# Nanobody substitutions against an SRPBCC family protein

A glutamine on one strand of the target, an SRPBCC family protein, lay beneath the nanobody's CDR3 loop, offering both a hydrogen-bonding amide and a surface for nonpolar side chains. All structures and binding effects described here were computed, and only experiments could confirm them.

Target sequence: MLKSRTVNRYECVIWRRTTASPHTLFAIVSDGSRWSEWAAPLIPYSAWETRGPADDGGVGAIRAVGTRRKPTREMTTIHEPDRRHGYTMLADGPIRDYQAQVTFDEVADGTEVTWRGRYETRWRVVGLAYWLVLRVVLGTLARKLMAAAEKSAG

Starting nanobody: EVQLVESGGGLVQAGGSLRLFCAASGFTLSTYNVAWLRQAPGKRREWVAMIFPGGITNYADSVKDRFTISRDNAKNTVSLQMNSLKPEDTAIYFCAAFRKPDWRVDFIDLHWGQGTQVTVSS

Predicted starting complex, target first:
Amino acid sequence: MLKSRTVNRYECVIWRRTTASPHTLFAIVSDGSRWSEWAAPLIPYSAWETRGPADDGGVGAIRAVGTRRKPTREMTTIHEPDRRHGYTMLADGPIRDYQAQVTFDEVADGTEVTWRGRYETRWRVVGLAYWLVLRVVLGTLARKLMAAAEKSAG
Amino acid sequence: EVQLVESGGGLVQAGGSLRLFCAASGFTLSTYNVAWLRQAPGKRREWVAMIFPGGITNYADSVKDRFTISRDNAKNTVSLQMNSLKPEDTAIYFCAAFRKPDWRVDFIDLHWGQGTQVTVSS
Repeated sequence: MLKSRTVNRYECVIWRRTTASPHTLFAIVSDGSRWSEWAAPLIPYSAWETRGPADDGGVGAIRAVGTRRKPTREMTTIHEPDRRHGYTMLADGPIRDYQAQVTFDEVADGTEVTWRGRYETRWRVVGLAYWLVLRVVLGTLARKLMAAAEKSAG
Repeated sequence: EVQLVESGGGLVQAGGSLRLFCAASGFTLSTYNVAWLRQAPGKRREWVAMIFPGGITNYADSVKDRFTISRDNAKNTVSLQMNSLKPEDTAIYFCAAFRKPDWRVDFIDLHWGQGTQVTVSS
């Protein structure tokens, strides 16, 4: 009676190293109001919709990022100071269950930055197309985050 | 096996009240953060209310003082009491449950419900 639909899961991983500290990286990425400052021109608009129940941008906080006319809303789902920032998109659409996280692992001369995005879709073509876009987007975000963090340490 | 299901939607006159329920099966909701969101026709999905495992709550400004989110761990549900309803509250209401599982999991546990329609007539 009920047919099981095939769900294709995709993951994109960006791995970079920076001289910036985990603290500086976390402080920048977890401030949802200022993504348009460091991630421009990729993210021309950013603002808090809510800073969450603790008023700190932690779990439950929602940022509006992207264009001013049609920003994407993202909710913070992981808030581990100086170690990990995670979020999900609140949008509906052909991709589902979008989750992302950026992890900061301290090493001898800086930080390993790992940015991961995961999602599902019923259509393989959509999944592959979005994967290519996401790889470019996450790669750009990682480079810009690291540049901003390195500049503020200097 | 794992499901999150909304109920309690319907048609109500402006000024009236409705209570929505978010019920979990296949997992225990008491350890999850639970959010209510809504999507009006032609608009983007917006958050409405949130409740944490410890009982802390947060509300969107547009529903503050009219809506109350609460948790019933014995029934494995979260509910949204909606009072003084206005036509602009008309939307599909969704619940979402999420938590960070144990220390080594790469991503969160995230479950969405299917949504329940609320229509507020003038």

That glutamine was target Gln99. Numbering is sequential along each chain and follows no antibody scheme. Each mutant was compared with the template, the best design up to that point, and its substitutions were carried forward only where stated.

## 1. Lys100 to Thr

Changing binder Lys100 to Thr sent predicted binding sharply downward. In CDR3, the lysine had rested against target Ile78 and formed a salt bridge with Glu80, despite the nearby positive charge of target Arg84. The mutant could not be placed reliably, perhaps because short, neutral threonine supplied neither reach nor charge.

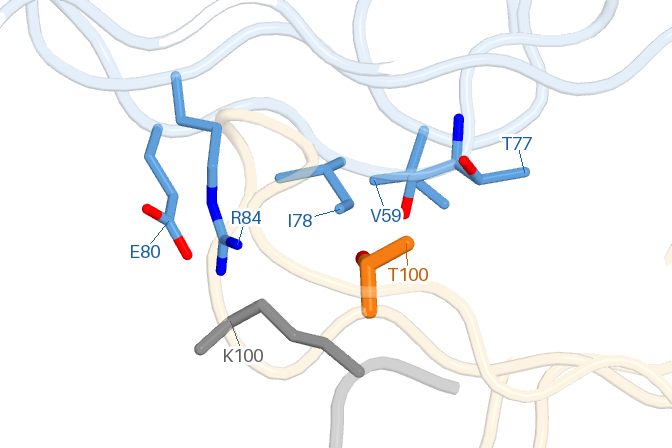
Lys100 to Thr, overlaid on the template's pose near target Ile78, Glu80 and Arg84, with the old side chain gray, the new one orange and target residues blue. Here and below, any dashes link polar atoms that lie close in one sampled model; a bond that most other predictions lack is treated as absent in the text.

## 2. Met50 to Asn and Phe52 to Arg

The binder bearing Met50 to Asn and Phe52 to Arg was predicted to stick far worse than the template. In CDR2, Met50 had covered target Gly60 and Met75, while Phe52 lay against Pro53, Val59 and Gly60. No dependable pose emerged. Polar side chains probably suited this nonpolar patch poorly, though neither substitution could be blamed alone.

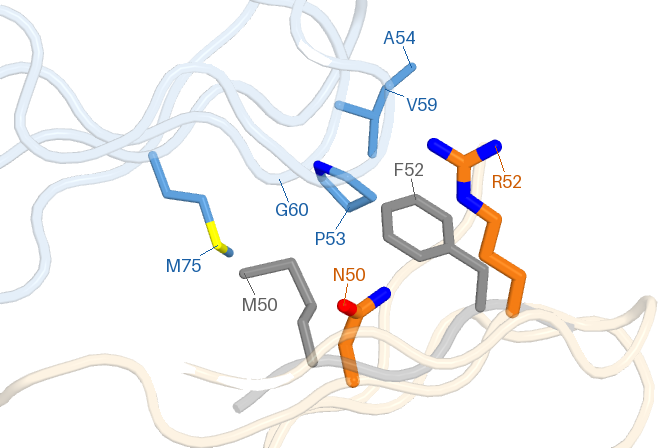
Met50 to Asn and Phe52 to Arg beside target Pro53, Val59, Gly60 and Met75.

## 3. Thr57 to Ser and Phe107 to Asn

Together, Thr57 to Ser and Phe107 to Asn rendered the modelled binder far less potent. Thr57 in CDR2 had made no lasting contact, whereas the Phe107 ring in CDR3 had nestled among target Gln99, Ala100, Gln101, Arg116 and Arg118. The mutant's placement was uncertain, but losing that broad ring seemed the likelier cause.

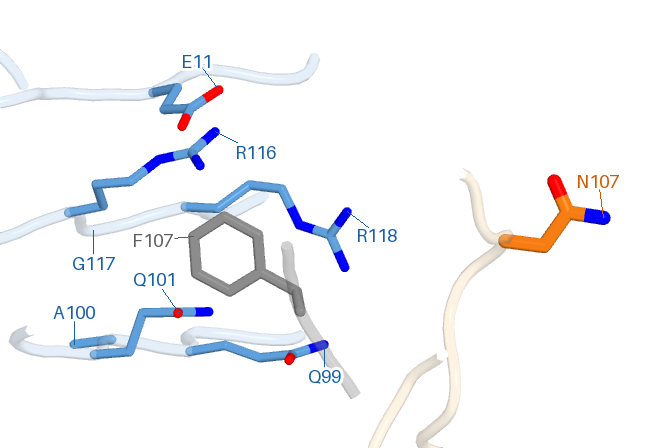
Phe107 to Asn, overlaid on the template's pose near target Gln99, Gln101, Arg116 and Arg118.

## 4. Thr57 to Arg

Changing Thr57 to Arg left predicted binding about level. Neither side chain engaged the target steadily, which may explain the tolerance. Elsewhere, binder Arg45 gained a salt bridge to target Asp92, while binder Asn58 lost its hydrogen bond to target Thr50.

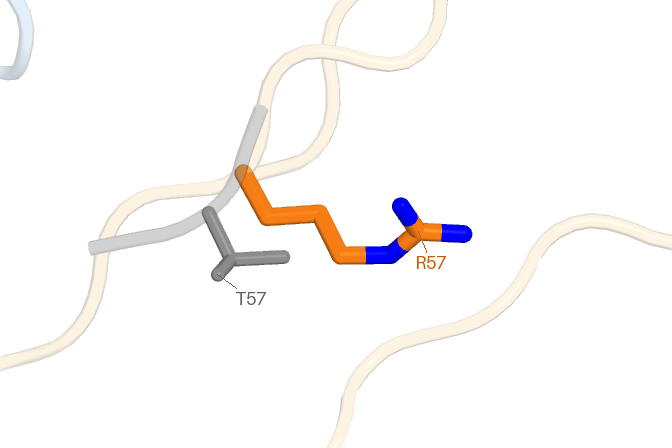
Thr57 to Arg, with no target residue near enough to draw.

## 5. Lys100 to Ile

With Lys100 changed to Ile, the binder was expected to hold the target far less well, and it had no trustworthy pose. Isoleucine offered hydrocarbon, as the lysine stem had to target Ile78, but could not pair with Glu80. Alongside the threonine result, this suggested a need for a long, positively charged side chain.

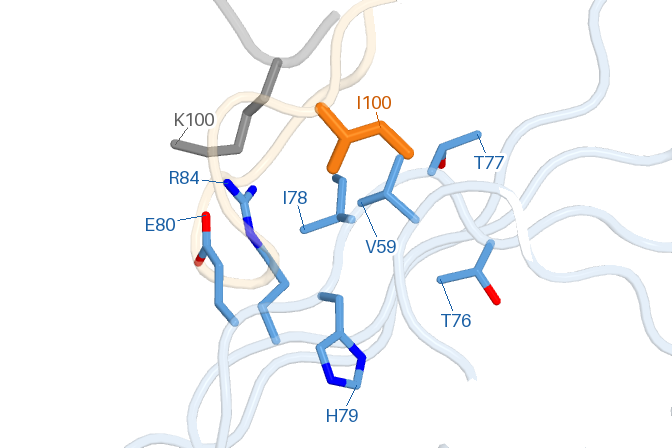
Lys100 to Ile, overlaid on the template's pose near target Ile78, Glu80 and Arg84.

## 6. Lys100 to Thr and Leu110 to Ile

Combining Lys100 to Thr with Leu110 to Ile made the binder much less potent in the prediction. Leu110 in CDR3 had leaned on target Gln99, but the mutant's contacts could not be assigned. Since Thr100 alone had already caused a large drop, the isoleucine's own effect remained unknown.

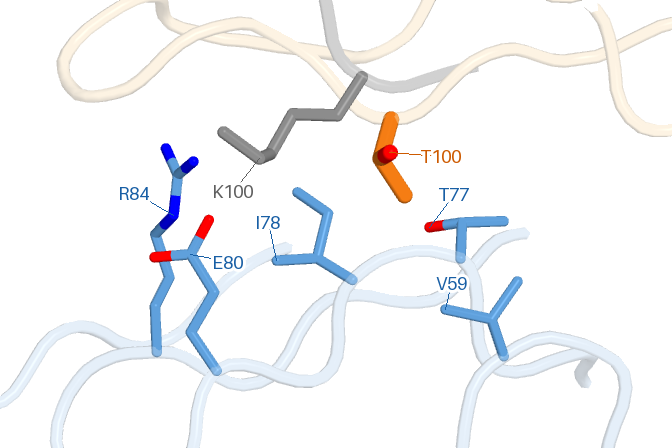
Lys100 to Thr beside target Thr77, Ile78, Glu80 and Arg84.

## 7. Met50 to Gly

Changing Met50 to Gly moved computed binding downward. Without a side chain, this position lost its contacts with target Gly60 and Met75. The binder's framework Trp47 picked up contact with Met75, possibly making up part of the loss.

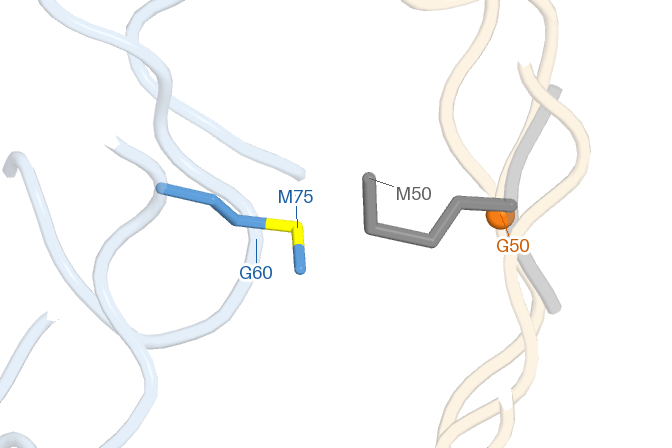
Met50 to Gly beside target Gly60 and Met75.

## 8. Ile108 to Thr

The binder carrying Ile108 to Thr was predicted to stick far better, and it became the template. This CDR3 isoleucine had pressed against target Thr77, Ile78 and Gln99. Threonine kept the Thr77 contact and the backbone hydrogen bond to Gln99, while its hydroxyl bonded to both residues.

Neighbouring contacts shifted too. Binder Pro101 met target Ile78, and binder Arg104 took over a backbone bond to target Arg84 and paired with target Asp105. Binder Asp106 lost its salt bridge to target Arg116. A smaller residue at 108 may have let the loop settle more comfortably.

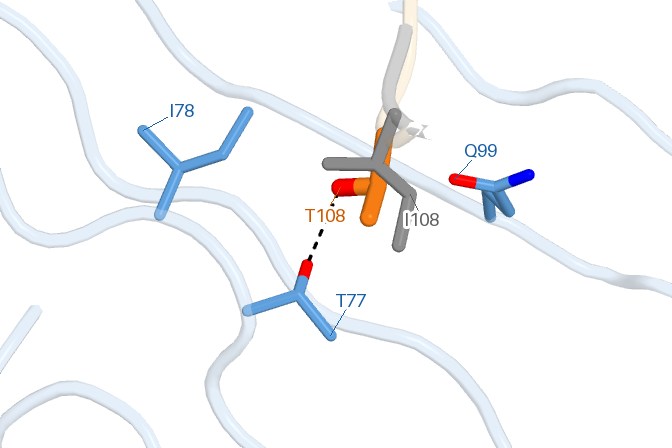
Ile108 to Thr beside target Thr77, Ile78 and Gln99.

## 9. Trp103 to Lys and Arg104 to Gly

Trp103 to Lys and Arg104 to Gly, both in CDR3, rendered the modelled binder more potent and were carried forward. The tryptophan had only grazed target Arg84, and lysine found no steady partner. Glycine kept the backbone bond to Arg84 but gave up the salt bridge to target Asp105. These contacts did not explain the gain.

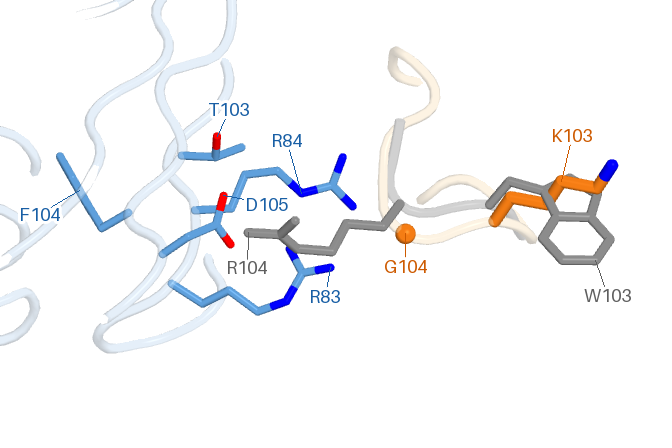
Trp103 to Lys and Arg104 to Gly near target Arg83, Arg84 and Asp105.

## 10. Asn33 to Asp and Phe107 to Leu

With Asn33 to Asp and Phe107 to Leu, predicted binding fell steeply, and the binder adopted a different pose. In CDR1, Asn33 had merely brushed target Val59, whereas aspartate formed a salt bridge with target Arg73. Leucine kept none of the ring's contacts around target Gln99, Arg116 and Arg118. Nonpolar character alone may have been insufficient at 107, although Asp33 could also have driven the move.

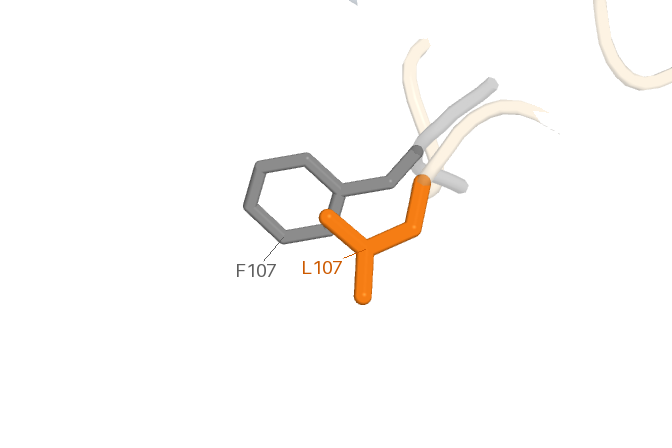
Phe107 to Leu, with the old binder overlaid on the new pose and no target residue near enough to draw.

## 11. Asn58 to His and Thr108 to Ala

The mutant bearing Asn58 to His and Thr108 to Ala was computed to stick better and became the template. In CDR2, histidine preserved the hydrogen bond to target Thr50 and the contact with Pro53, and also reached Gly52. Alanine lost the hydroxyl bond to target Thr77 but fitted against Thr77 and Ile78, its backbone still bonded to Gln99. Binder Arg45 also paired with target Asp92. Neither substitution could take sole credit, but a hydroxyl at 108 appeared dispensable.

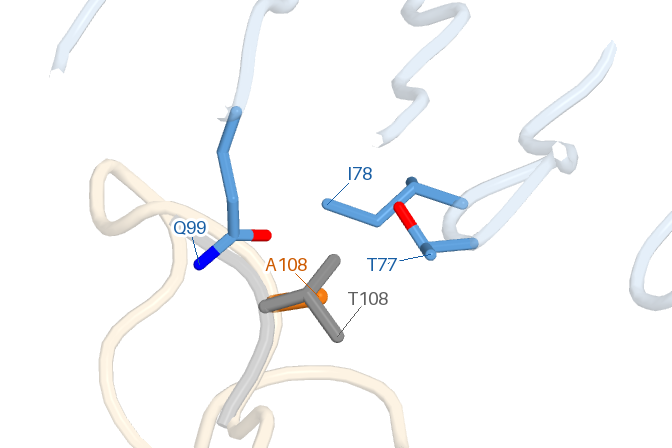
Thr108 to Ala beside target Thr77, Ile78 and Gln99.

## 12. Met50 to Ile

Met50 to Ile left the binder far less potent by prediction. Methionine had lain against target Gly60 and Ile62, whereas isoleucine scarcely reached Gly60. Binder Trp47 and His58 also lost touch with target Glu49 and Gly52, respectively. Branching near the backbone may have disturbed a space that flexible methionine filled and glycine had simply vacated.

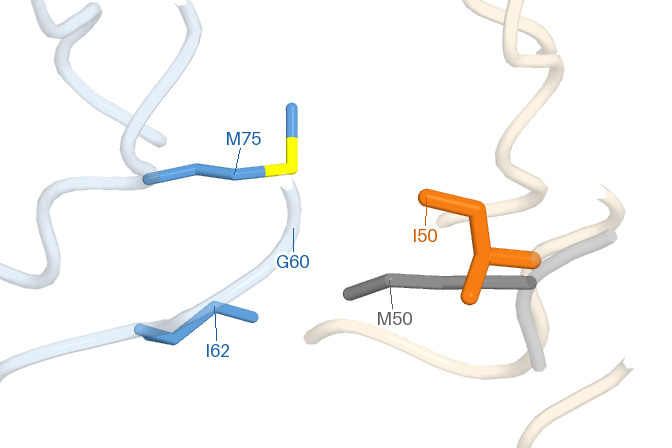
Met50 to Ile beside target Gly60, Ile62 and Met75.

## 13. Phe52 to Tyr and Asp106 to Glu

Phe52 to Tyr with Asp106 to Glu produced no clear shift in predicted binding. Tyrosine stayed on target Pro53 and Val59, reached Ala54 and hydrogen-bonded to the Val59 backbone. Glutamate preserved the CDR3 backbone bonds to target Arg84 and Gln101. Framework losses may have offset the gains, as binder Arg44 released target Lys70 and binder Arg45 lost its salt bridge to Asp92.

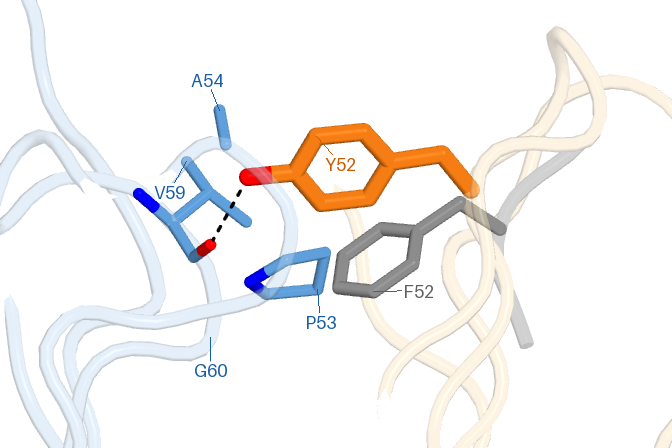
Phe52 to Tyr beside target Pro53, Ala54, Val59 and Gly60.

## 14. His58 to Thr

The binder with His58 to Thr was expected to stick about as well as the template. Threonine still touched target Pro53 but lost the Gly52 contact and the hydrogen bond to Thr50. That bond therefore seemed to be optional.

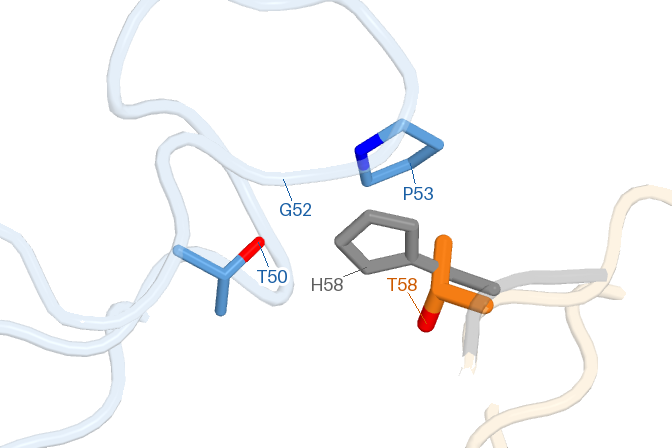
His58 to Thr beside target Thr50, Gly52 and Pro53.

## 15. Phe52 to Tyr and His58 to Thr

Pairing Phe52 to Tyr with His58 to Thr made the modelled binder less potent. Tyrosine remained on target Pro53 and Val59 without the extra hydrogen bond, and threonine now had no stable contact. Binder Arg44 also lost its bonds to the backbone of target Lys70 and Pro71. Each substitution had been tolerated in another setting, suggesting that these neighbours over Pro53 influenced one another.

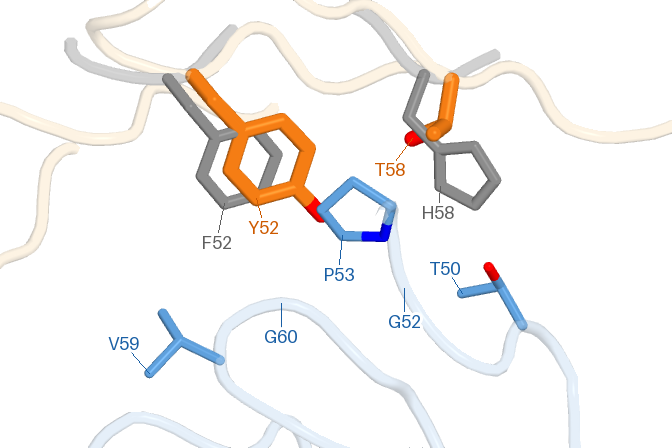
Phe52 to Tyr and His58 to Thr near target Thr50, Pro53 and Val59.

## 16. Gly104 to Arg and Val105 to Asp

After Gly104 to Arg and Val105 to Asp, computed binding held roughly steady. Arginine lost the backbone bond to target Arg84 and approached the like charge of Arg83. Aspartate kept the backbone bond to target Arg116 but not the one to Gln101. This stretch of CDR3 appeared forgiving, for reasons the contacts did not reveal.

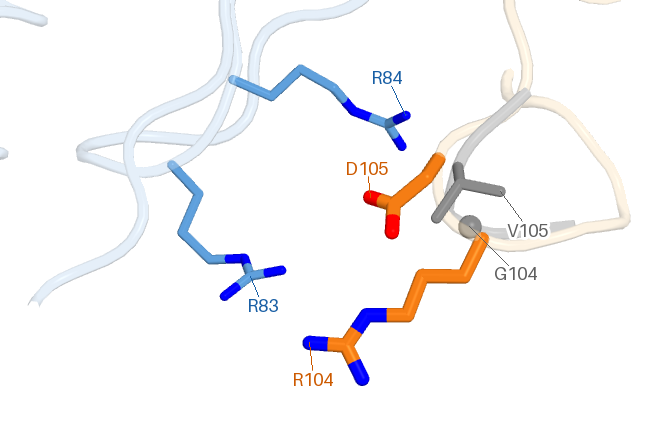
Gly104 to Arg and Val105 to Asp near target Arg83 and Arg84.

## 17. Phe107 to His

The binder bearing Phe107 to His was predicted to stick far worse than the template. Phenylalanine had spanned target Glu11, Gln99, Ala100, Gln101, Arg116 and Arg118, but histidine touched only Arg118. Nearby backbone bonds to target Arg84 and Arg116 disappeared, although binder Asp106 regained its salt bridge to Arg116. Taken with the asparagine and leucine mutants, this suggested a preference for a large, flat, nonpolar ring.

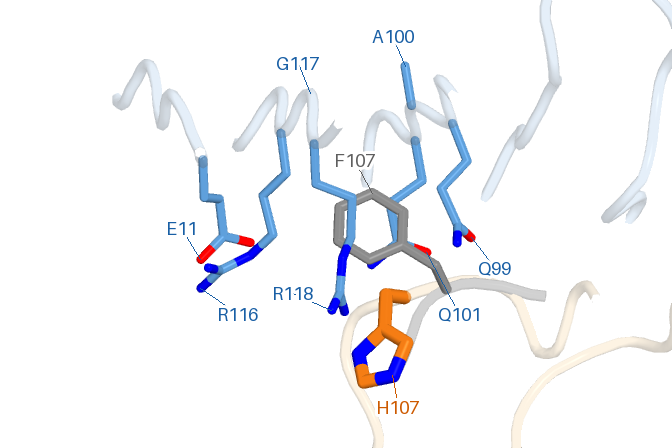
Phe107 to His among target Glu11, Gln99, Gln101, Arg116 and Arg118.

## What the target wanted from a binder

Mutant 11 ranked best overall, with far stronger predicted binding than the start. It carried Asn58 to His, Trp103 to Lys, Arg104 to Gly and Ile108 to Ala.

Final nanobody: EVQLVESGGGLVQAGGSLRLFCAASGFTLSTYNVAWLRQAPGKRREWVAMIFPGGITHYADSVKDRFTISRDNAKNTVSLQMNSLKPEDTAIYFCAAFRKPDKGVDFADLHWGQGTQVTVSS

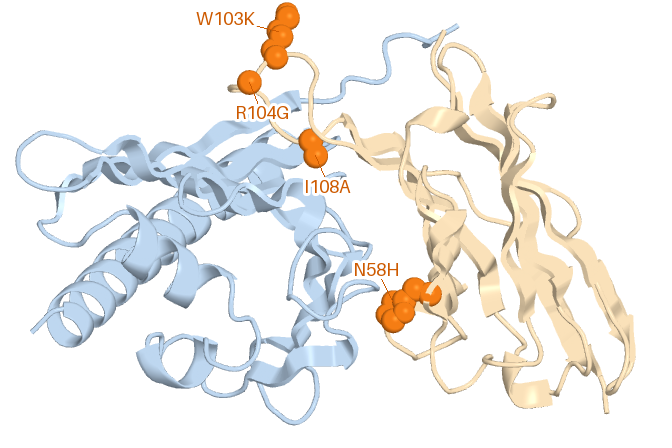
The final complex, with the target pale blue, the binder pale orange and side chains that differ from the start as orange spheres.

In CDR3, the predictions favored lysine at 100 to reach target Glu80, and phenylalanine at 107 to lie among the target's glutamines and arginines. At 108 they favored a small residue, threonine or alanine, against target Thr77, with its backbone bonded to Gln99. In CDR2 they favored long, unbranched methionine at 50 over target Gly60, and were consistent with an aromatic ring at 52 over Pro53 and Val59.

Binder positions 57, 58 and 103 to 106 allowed more variety. The predictions argued against short neutral residues at 100, smaller or more polar residues at 107, removing or branching the side chain at 50, and combining Tyr52 with Thr58.